# Designing a minibinder against MazF

The target is the transcriptional modulator of MazE/toxin, MazF.

Target sequence: MERFVKGDVVVVPFPFSDLSTVKRRPALVVAAPGGDDIILCQITSQQIRDRYAVGITEADFTEGTLRKSSNVRPNRLFSASTNLILYRAGHLNDPAVTSVIDRIIEILQAE

Starting binder sequence: MSELERKILRDVERLISDLLEDFKIVRRNGNSPRAFLRAVQNLFAMMMRYYRQLADSGQISEEVYRELEDMLNEFERVLEELVNQ

Predicted starting complex, target first:
Amino acid sequence: MERFVKGDVVVVPFPFSDLSTVKRRPALVVAAPGGDDIILCQITSQQIRDRYAVGITEADFTEGTLRKSSNVRPNRLFSASTNLILYRAGHLNDPAVTSVIDRIIEILQAE
Amino acid sequence: MSELERKILRDVERLISDLLEDFKIVRRNGNSPRAFLRAVQNLFAMMMRYYRQLADSGQISEEVYRELEDMLNEFERVLEELVNQ
């Protein structure tokens, strides 16, 4: 089993929302607190109107890339078992990761 | 064949195509091909449990269920060959 760390961009399956099949989506690892579970933040290539979205481009990657410019969604935070991760697509630089984590903290502290 | 059955078959074909493209990324990025194969196997097991439930409830036919099983098994065999190269 591969180890995943904060800043990794991974591809994970999302379940059966239309009763048909899974979709593969990228996500950012925002915490790996130990054990088999990691904390992830959804990534999408869609234009997003919410004020928390953090845009990422090829320049934000230290390794790898996504096929298109994308938005990390700090309000779409979830945990998953590492055995569901299909692969690591890349790794974001520290400023990009910090921006996302700051937005998550802002969301968690908001009234 | 129902609209749901047609949609499932089409979407699974697309998923398989996408997973083959994922494998190319796995090779290029230095990810473990063996770990990717294991993750795909875990995914396919979950999918077949779901489709078994649909077949048991009559939402898909047993023939479509077996076709889905054949599609997933064939891709798994192809992927195993690629991983072993």

All structures and outcomes here are computed, with binding judged from models of the complex rather than measured.

## Trial 1

What does Y50->F do in the binder's second helix?

Prediction: It ranks about the same, so the starting design remains the current lead. The ring still lies against target F16 and L19, but without its hydroxyl it loses a hydrogen bond to the backbone of target L19. That bond appears dispensable.

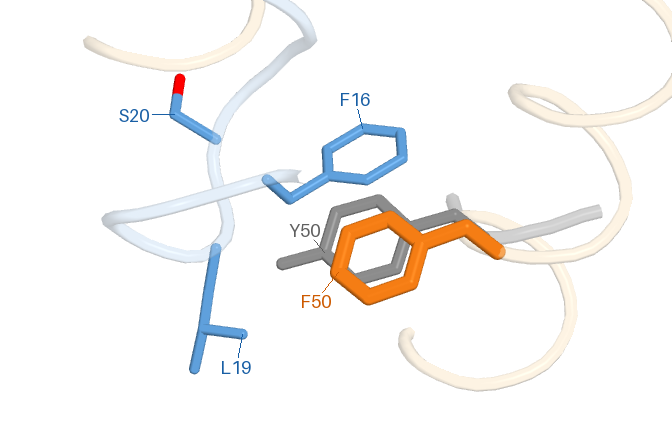
Y50->F near target F16, L19 and S20, with the old side chain gray, the new one orange and target residues blue. Dashes in these pictures mark polar contacts in a single prediction; the description keeps to bonds found in a majority of the models.

## Trial 2

How does L43->T, also in helix 2, fare?

Prediction: It comes out ahead and becomes the current lead. Threonine keeps leucine's contacts with target P13 and V22, while binder A39 gains one with target L84. The smaller side chain may let the helix settle more comfortably against this nonpolar patch.

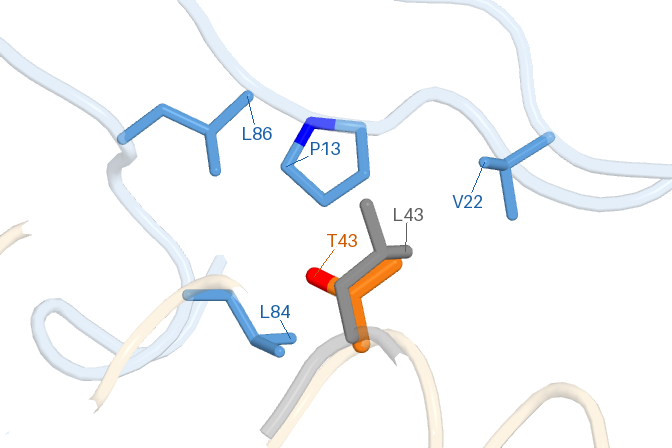
L43->T with target P13, V22, L84 and L86.

## Trial 3

What follows from D18->P in the binder's first helix?

Prediction: Predicted affinity falls, and the substitution is dropped. Proline still touches target R24 but cannot keep the aspartate's salt bridge to it. Although helix 2 gains contacts, binder K7 loses its salt bridge to target D18, and binder K7 and I8 leave target S20. Both the missing charge and proline's tendency to distort helices could contribute.

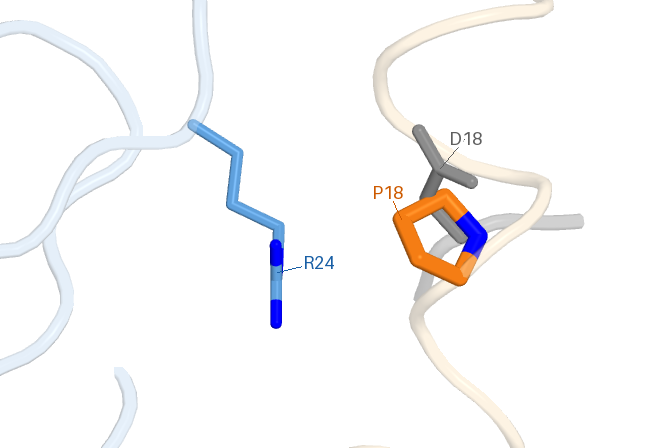
Binder D18->P beside target R24.

## Trial 4

What happens with D11->S/L15->F in helix 1?

Prediction: The pair ranks better and is carried forward. Binder D11 hydrogen-bonded to target S20 and touched T21, but sat near the like-charged target D18. Serine removes that charge and bonds to the backbone of target V22. Binder F15 keeps leucine's contacts with target V22 and R24 and adds K23. Less repulsion, broader packing or both may outweigh binder Y51's lost hydrogen bonds to target S20 and T21.

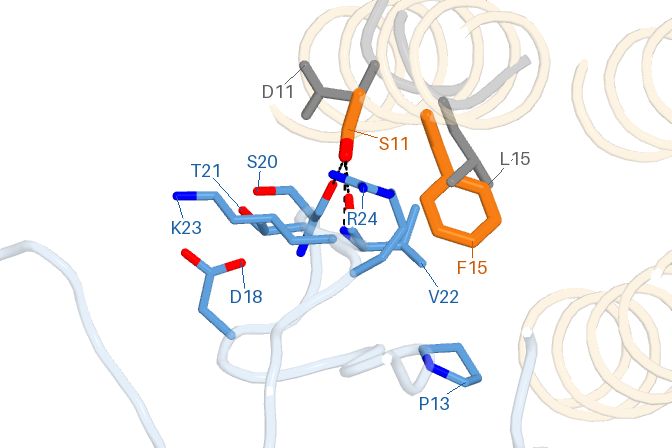
D11->S/L15->F with target P13, D18 and S20 through R24.

## Trial 5

Does L54->M in helix 2 matter?

Prediction: The ranking holds level, and the current lead stays. Leucine and methionine both only graze target L19, so the swap probably has little to act on.

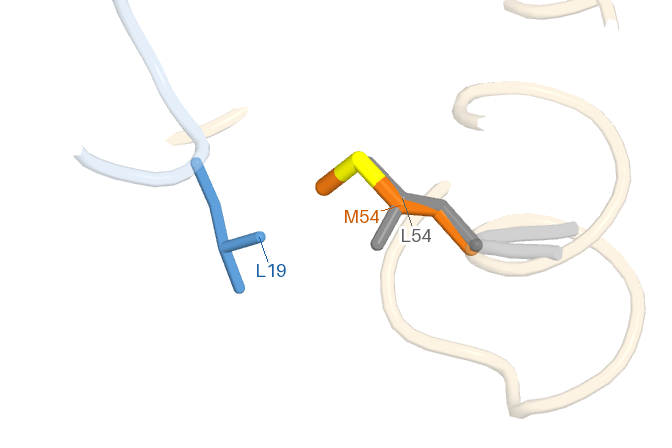
L54->M near target L19.

## Trial 6

How does L4->F/F15->V/I25->T/N42->L, spanning helices 1 and 2, compare?

Prediction: This set comes out behind and is discarded. Binder V15 merely brushes target T21 and V22, where phenylalanine covered V22, K23 and R24. Binder L42 gives up a hydrogen bond to the backbone of target N83 while adding contact with L84. Binder positions 4 and 25 keep their partners, target S20 and Y87. The lost ring is a plausible cause, though it is not isolated.

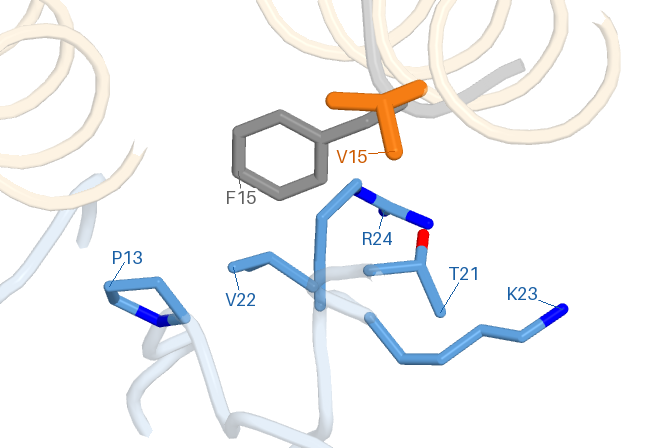
F15->V with target P13 and T21 through R24.

## Trial 7

What is the effect of R38->N in helix 2?

Prediction: Predicted affinity is essentially unchanged, and arginine stays. It has no lasting contact with the target, and asparagine only skims target N83. Binder A35 loses touch with target E2 at no evident cost.

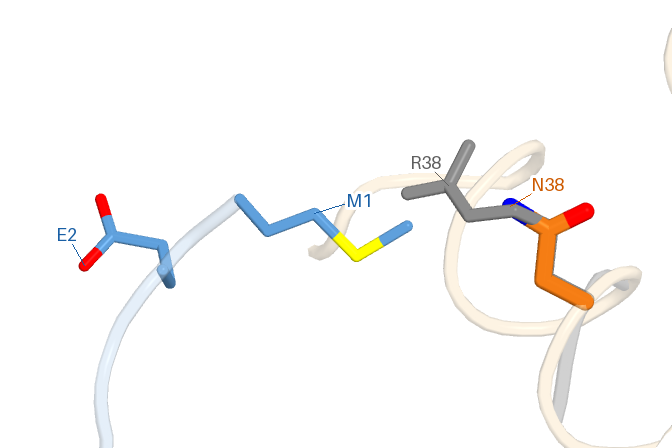
R38->N with target M1 and E2.

## Trial 8

What comes of V26->N in helix 1?

Prediction: The result is a large predicted loss, so valine is kept. Both side chains meet target Y87, so the contacts alone do not explain the drop. Pressing a polar amide against the aromatic ring probably costs hydration without supplying valine's hydrophobic packing.

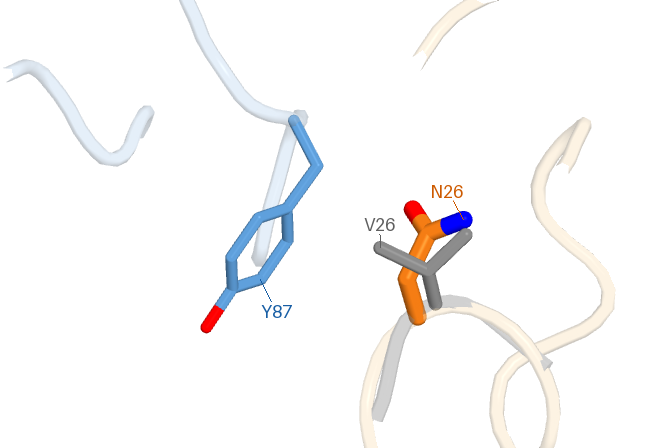
V26->N against target Y87.

## Trial 9

Where does A35->R/Q53->D in helix 2 rank?

Prediction: It ties with the current lead and is not adopted. Alanine touched target E2, whereas arginine reaches target F4 and hydrogen-bonds to the backbones of T82 and I85. Binder position 53 makes no consistent contact either way. Extra hydrogen bonds need not improve a design.

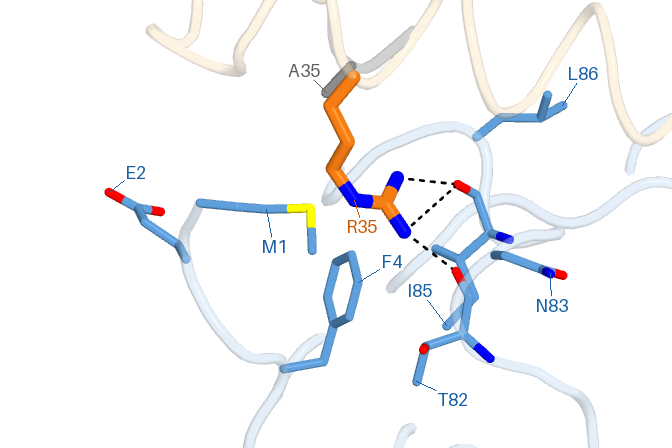
A35->R with target M1, E2, F4, T82, N83, I85 and L86.

## Trial 10

How does the binder respond to F15->V/D22->E in helix 1?

Prediction: Predicted affinity falls sharply, and neither substitution is kept. Valine again makes only glancing contact where phenylalanine lay across target V22 to R24. The longer binder E22 preserves the salt bridge to target R24 but loses the hydrogen bond to target Y87. Binder S11 also loses its bond to the backbone of target V22. Either substitution could be responsible.

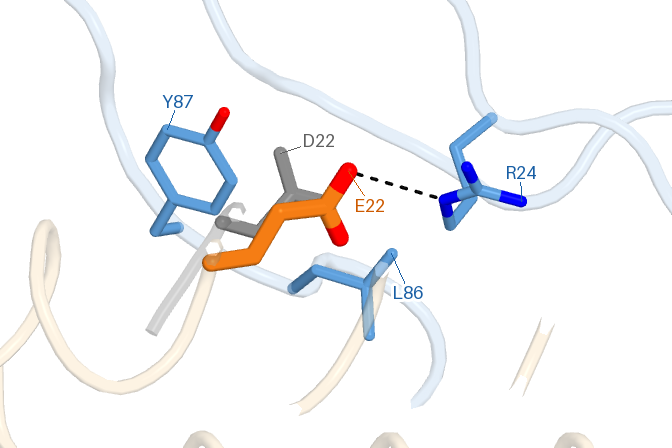
D22->E with target R24, L86 and Y87.

## Trial 11

What does F15->D/V26->K do in the same helix?

Prediction: It ranks far worse and is set aside. The model cannot place the binder reliably, so no new contacts can be read. Charges replace hydrophobic side chains that met target V22 to R24 and Y87, and burying them would likely be costly.

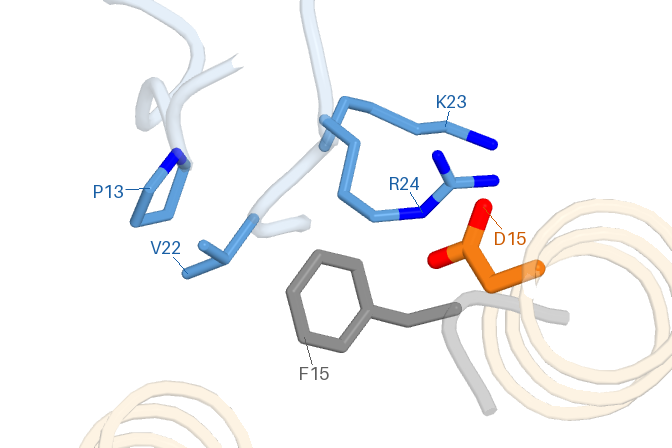
F15->D with target P13, V22, K23 and R24.

## Trial 12

What if T43->L restores the original residue in helix 2?

Prediction: The reversal comes out behind, so threonine remains. Both residues touch target P13, and the contacts offer no clear explanation. Together with trial 2, this suggests that threonine's compact shape suits the site better.

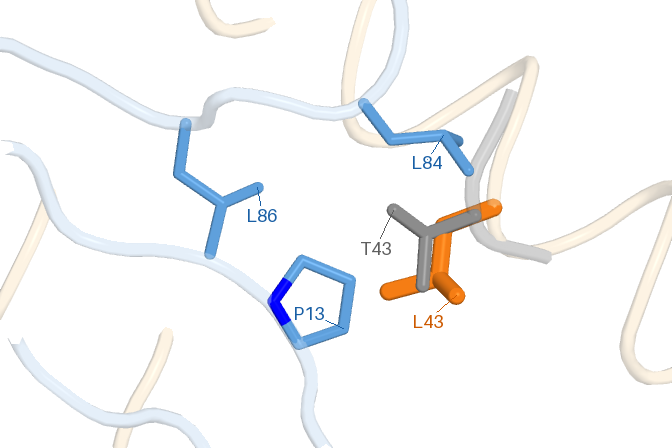
T43->L with target P13, L84 and L86.

## Trial 13

How does L9->I/N31->Q/Y50->G/N73->S, spread across the binder, fare?

Prediction: There is no appreciable change, and the current lead stands. Binder positions 9 and 73, in helices 1 and 3, do not engage the target steadily. In the binder's loop, Q31 keeps asparagine's hydrogen bond to the backbone of target R88. Binder G50 gives up the ring's contact with target F16 and only brushes target L19.

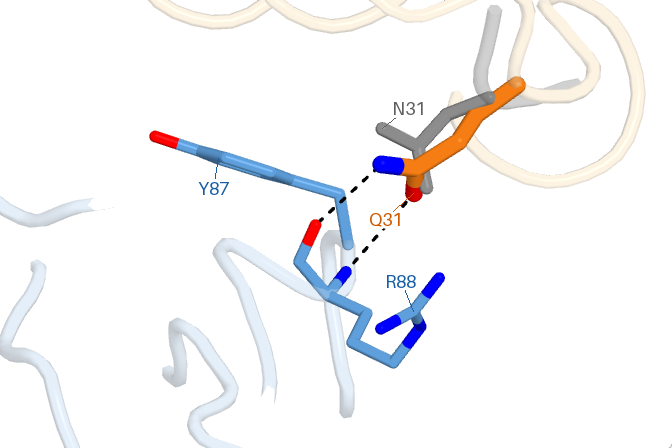
N31->Q with target Y87 and R88.

## Trial 14

What does Y50->G do alone?

Prediction: It too ranks level and is not carried forward. The ring's packing and hydrogen bond disappear, but binder M46 now meets target F16 and binder Y51 meets target L19. These neighbors may compensate. As with phenylalanine in trial 1, the position appears tolerant.

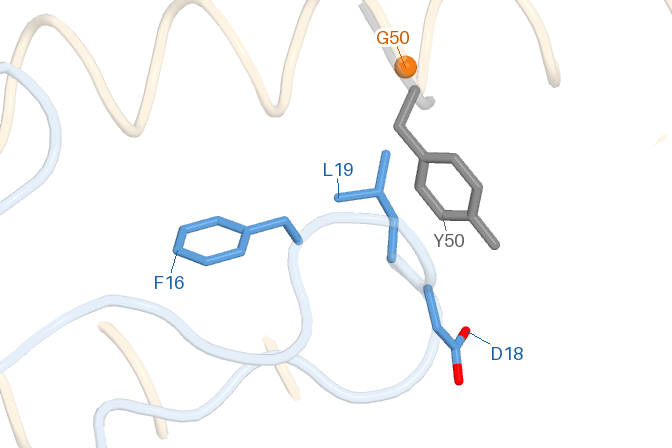
Y50->G with target F16, D18 and L19.

## Trial 15

How does A39->P in helix 2 compare?

Prediction: It brings a predicted loss, and alanine stays. Proline touches target L84 and I85 as well as alanine's partner, L86. However, it cannot donate a backbone hydrogen bond, and strain in the helix may outweigh the wider contact.

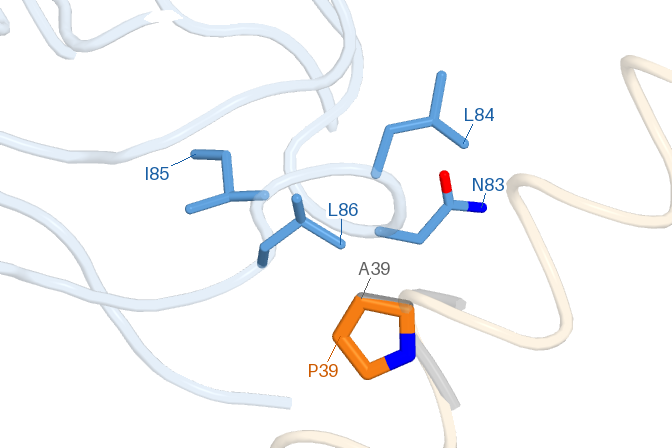
A39->P with target N83 through L86.

## Trial 16

What results from N29->L/N31->Q/A35->R/L54->M, in helices 1 and 2 and the loop between them?

Prediction: Predicted affinity rises, making this the current lead. Binder N29 only grazed target A89, whereas leucine rests against target Y87. Binder R35 trades target E2 for F4 and the backbones of T82 and I85. Binder Q31 keeps the bond to target R88, and binder M54 still skims target L19. The other substitutions appeared in level trials, which hints that added hydrophobic packing from L29 helps, but it is never tested alone.

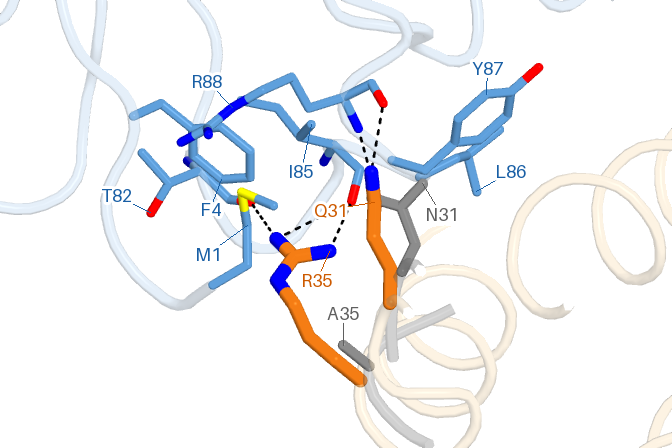
N31->Q and A35->R with target M1, F4, T82 and I85 through R88.

## Trial 17

What does F15->Y/L29->F do in helix 1?

Prediction: The pair ranks worse and is not kept. Binder Y15 retains target V22, K23 and R24 but loses P13, which phenylalanine touches in the current lead. Binder F29 lacks leucine's steady contact with target Y87. Either larger side chain may fit less well.

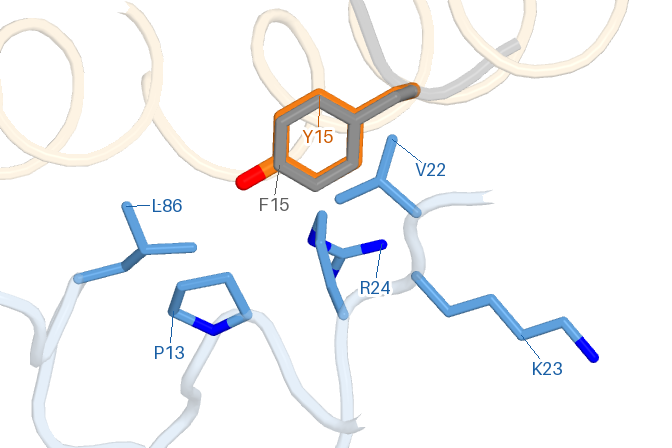
F15->Y with target P13, V22, K23, R24 and L86.

## The resulting design

The best design comes from trial 16 and carries D11->S/L15->F/N29->L/N31->Q/A35->R/L43->T/L54->M. It ranks far better than the start, and its interface is modelled with confidence.

Final binder sequence: MSELERKILRSVERFISDLLEDFKIVRRLGQSPRRFLRAVQNTFAMMMRYYRQMADSGQISEEVYRELEDMLNEFERVLEELVNQ

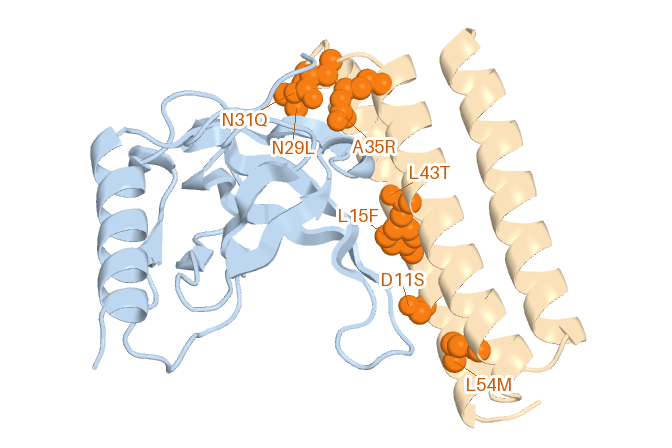
The final complex, with the target pale blue, the binder pale orange and side chains that differ from the start as orange spheres.

## What this target wants

The predictions favor hydrophobic side chains around target Y87, most clearly binder V26, accompanied by I25 and L29. They also favor phenylalanine at binder position 15, spanning target P13 and V22 to R24, though every change there came with other substitutions. In helix 2, they favor compact residues: binder T43 against target P13 and binder A39 against target L86.

Polar contacts complete the modelled interface. Binder D18 and D22 pair with target R24, and D22 also bonds to target Y87. Uncharged binder S11 bonds to the target backbone and avoids repelling target D18. Binder Q31, R35 and N42 also reach backbone groups, although their individual value is unproven. Binder positions 38, 50 and 54 tolerate the changes tried.

The predictions argue against polar or charged residues at binder position 26, small or charged ones at 15, leucine at 43, and proline at 18 or 39.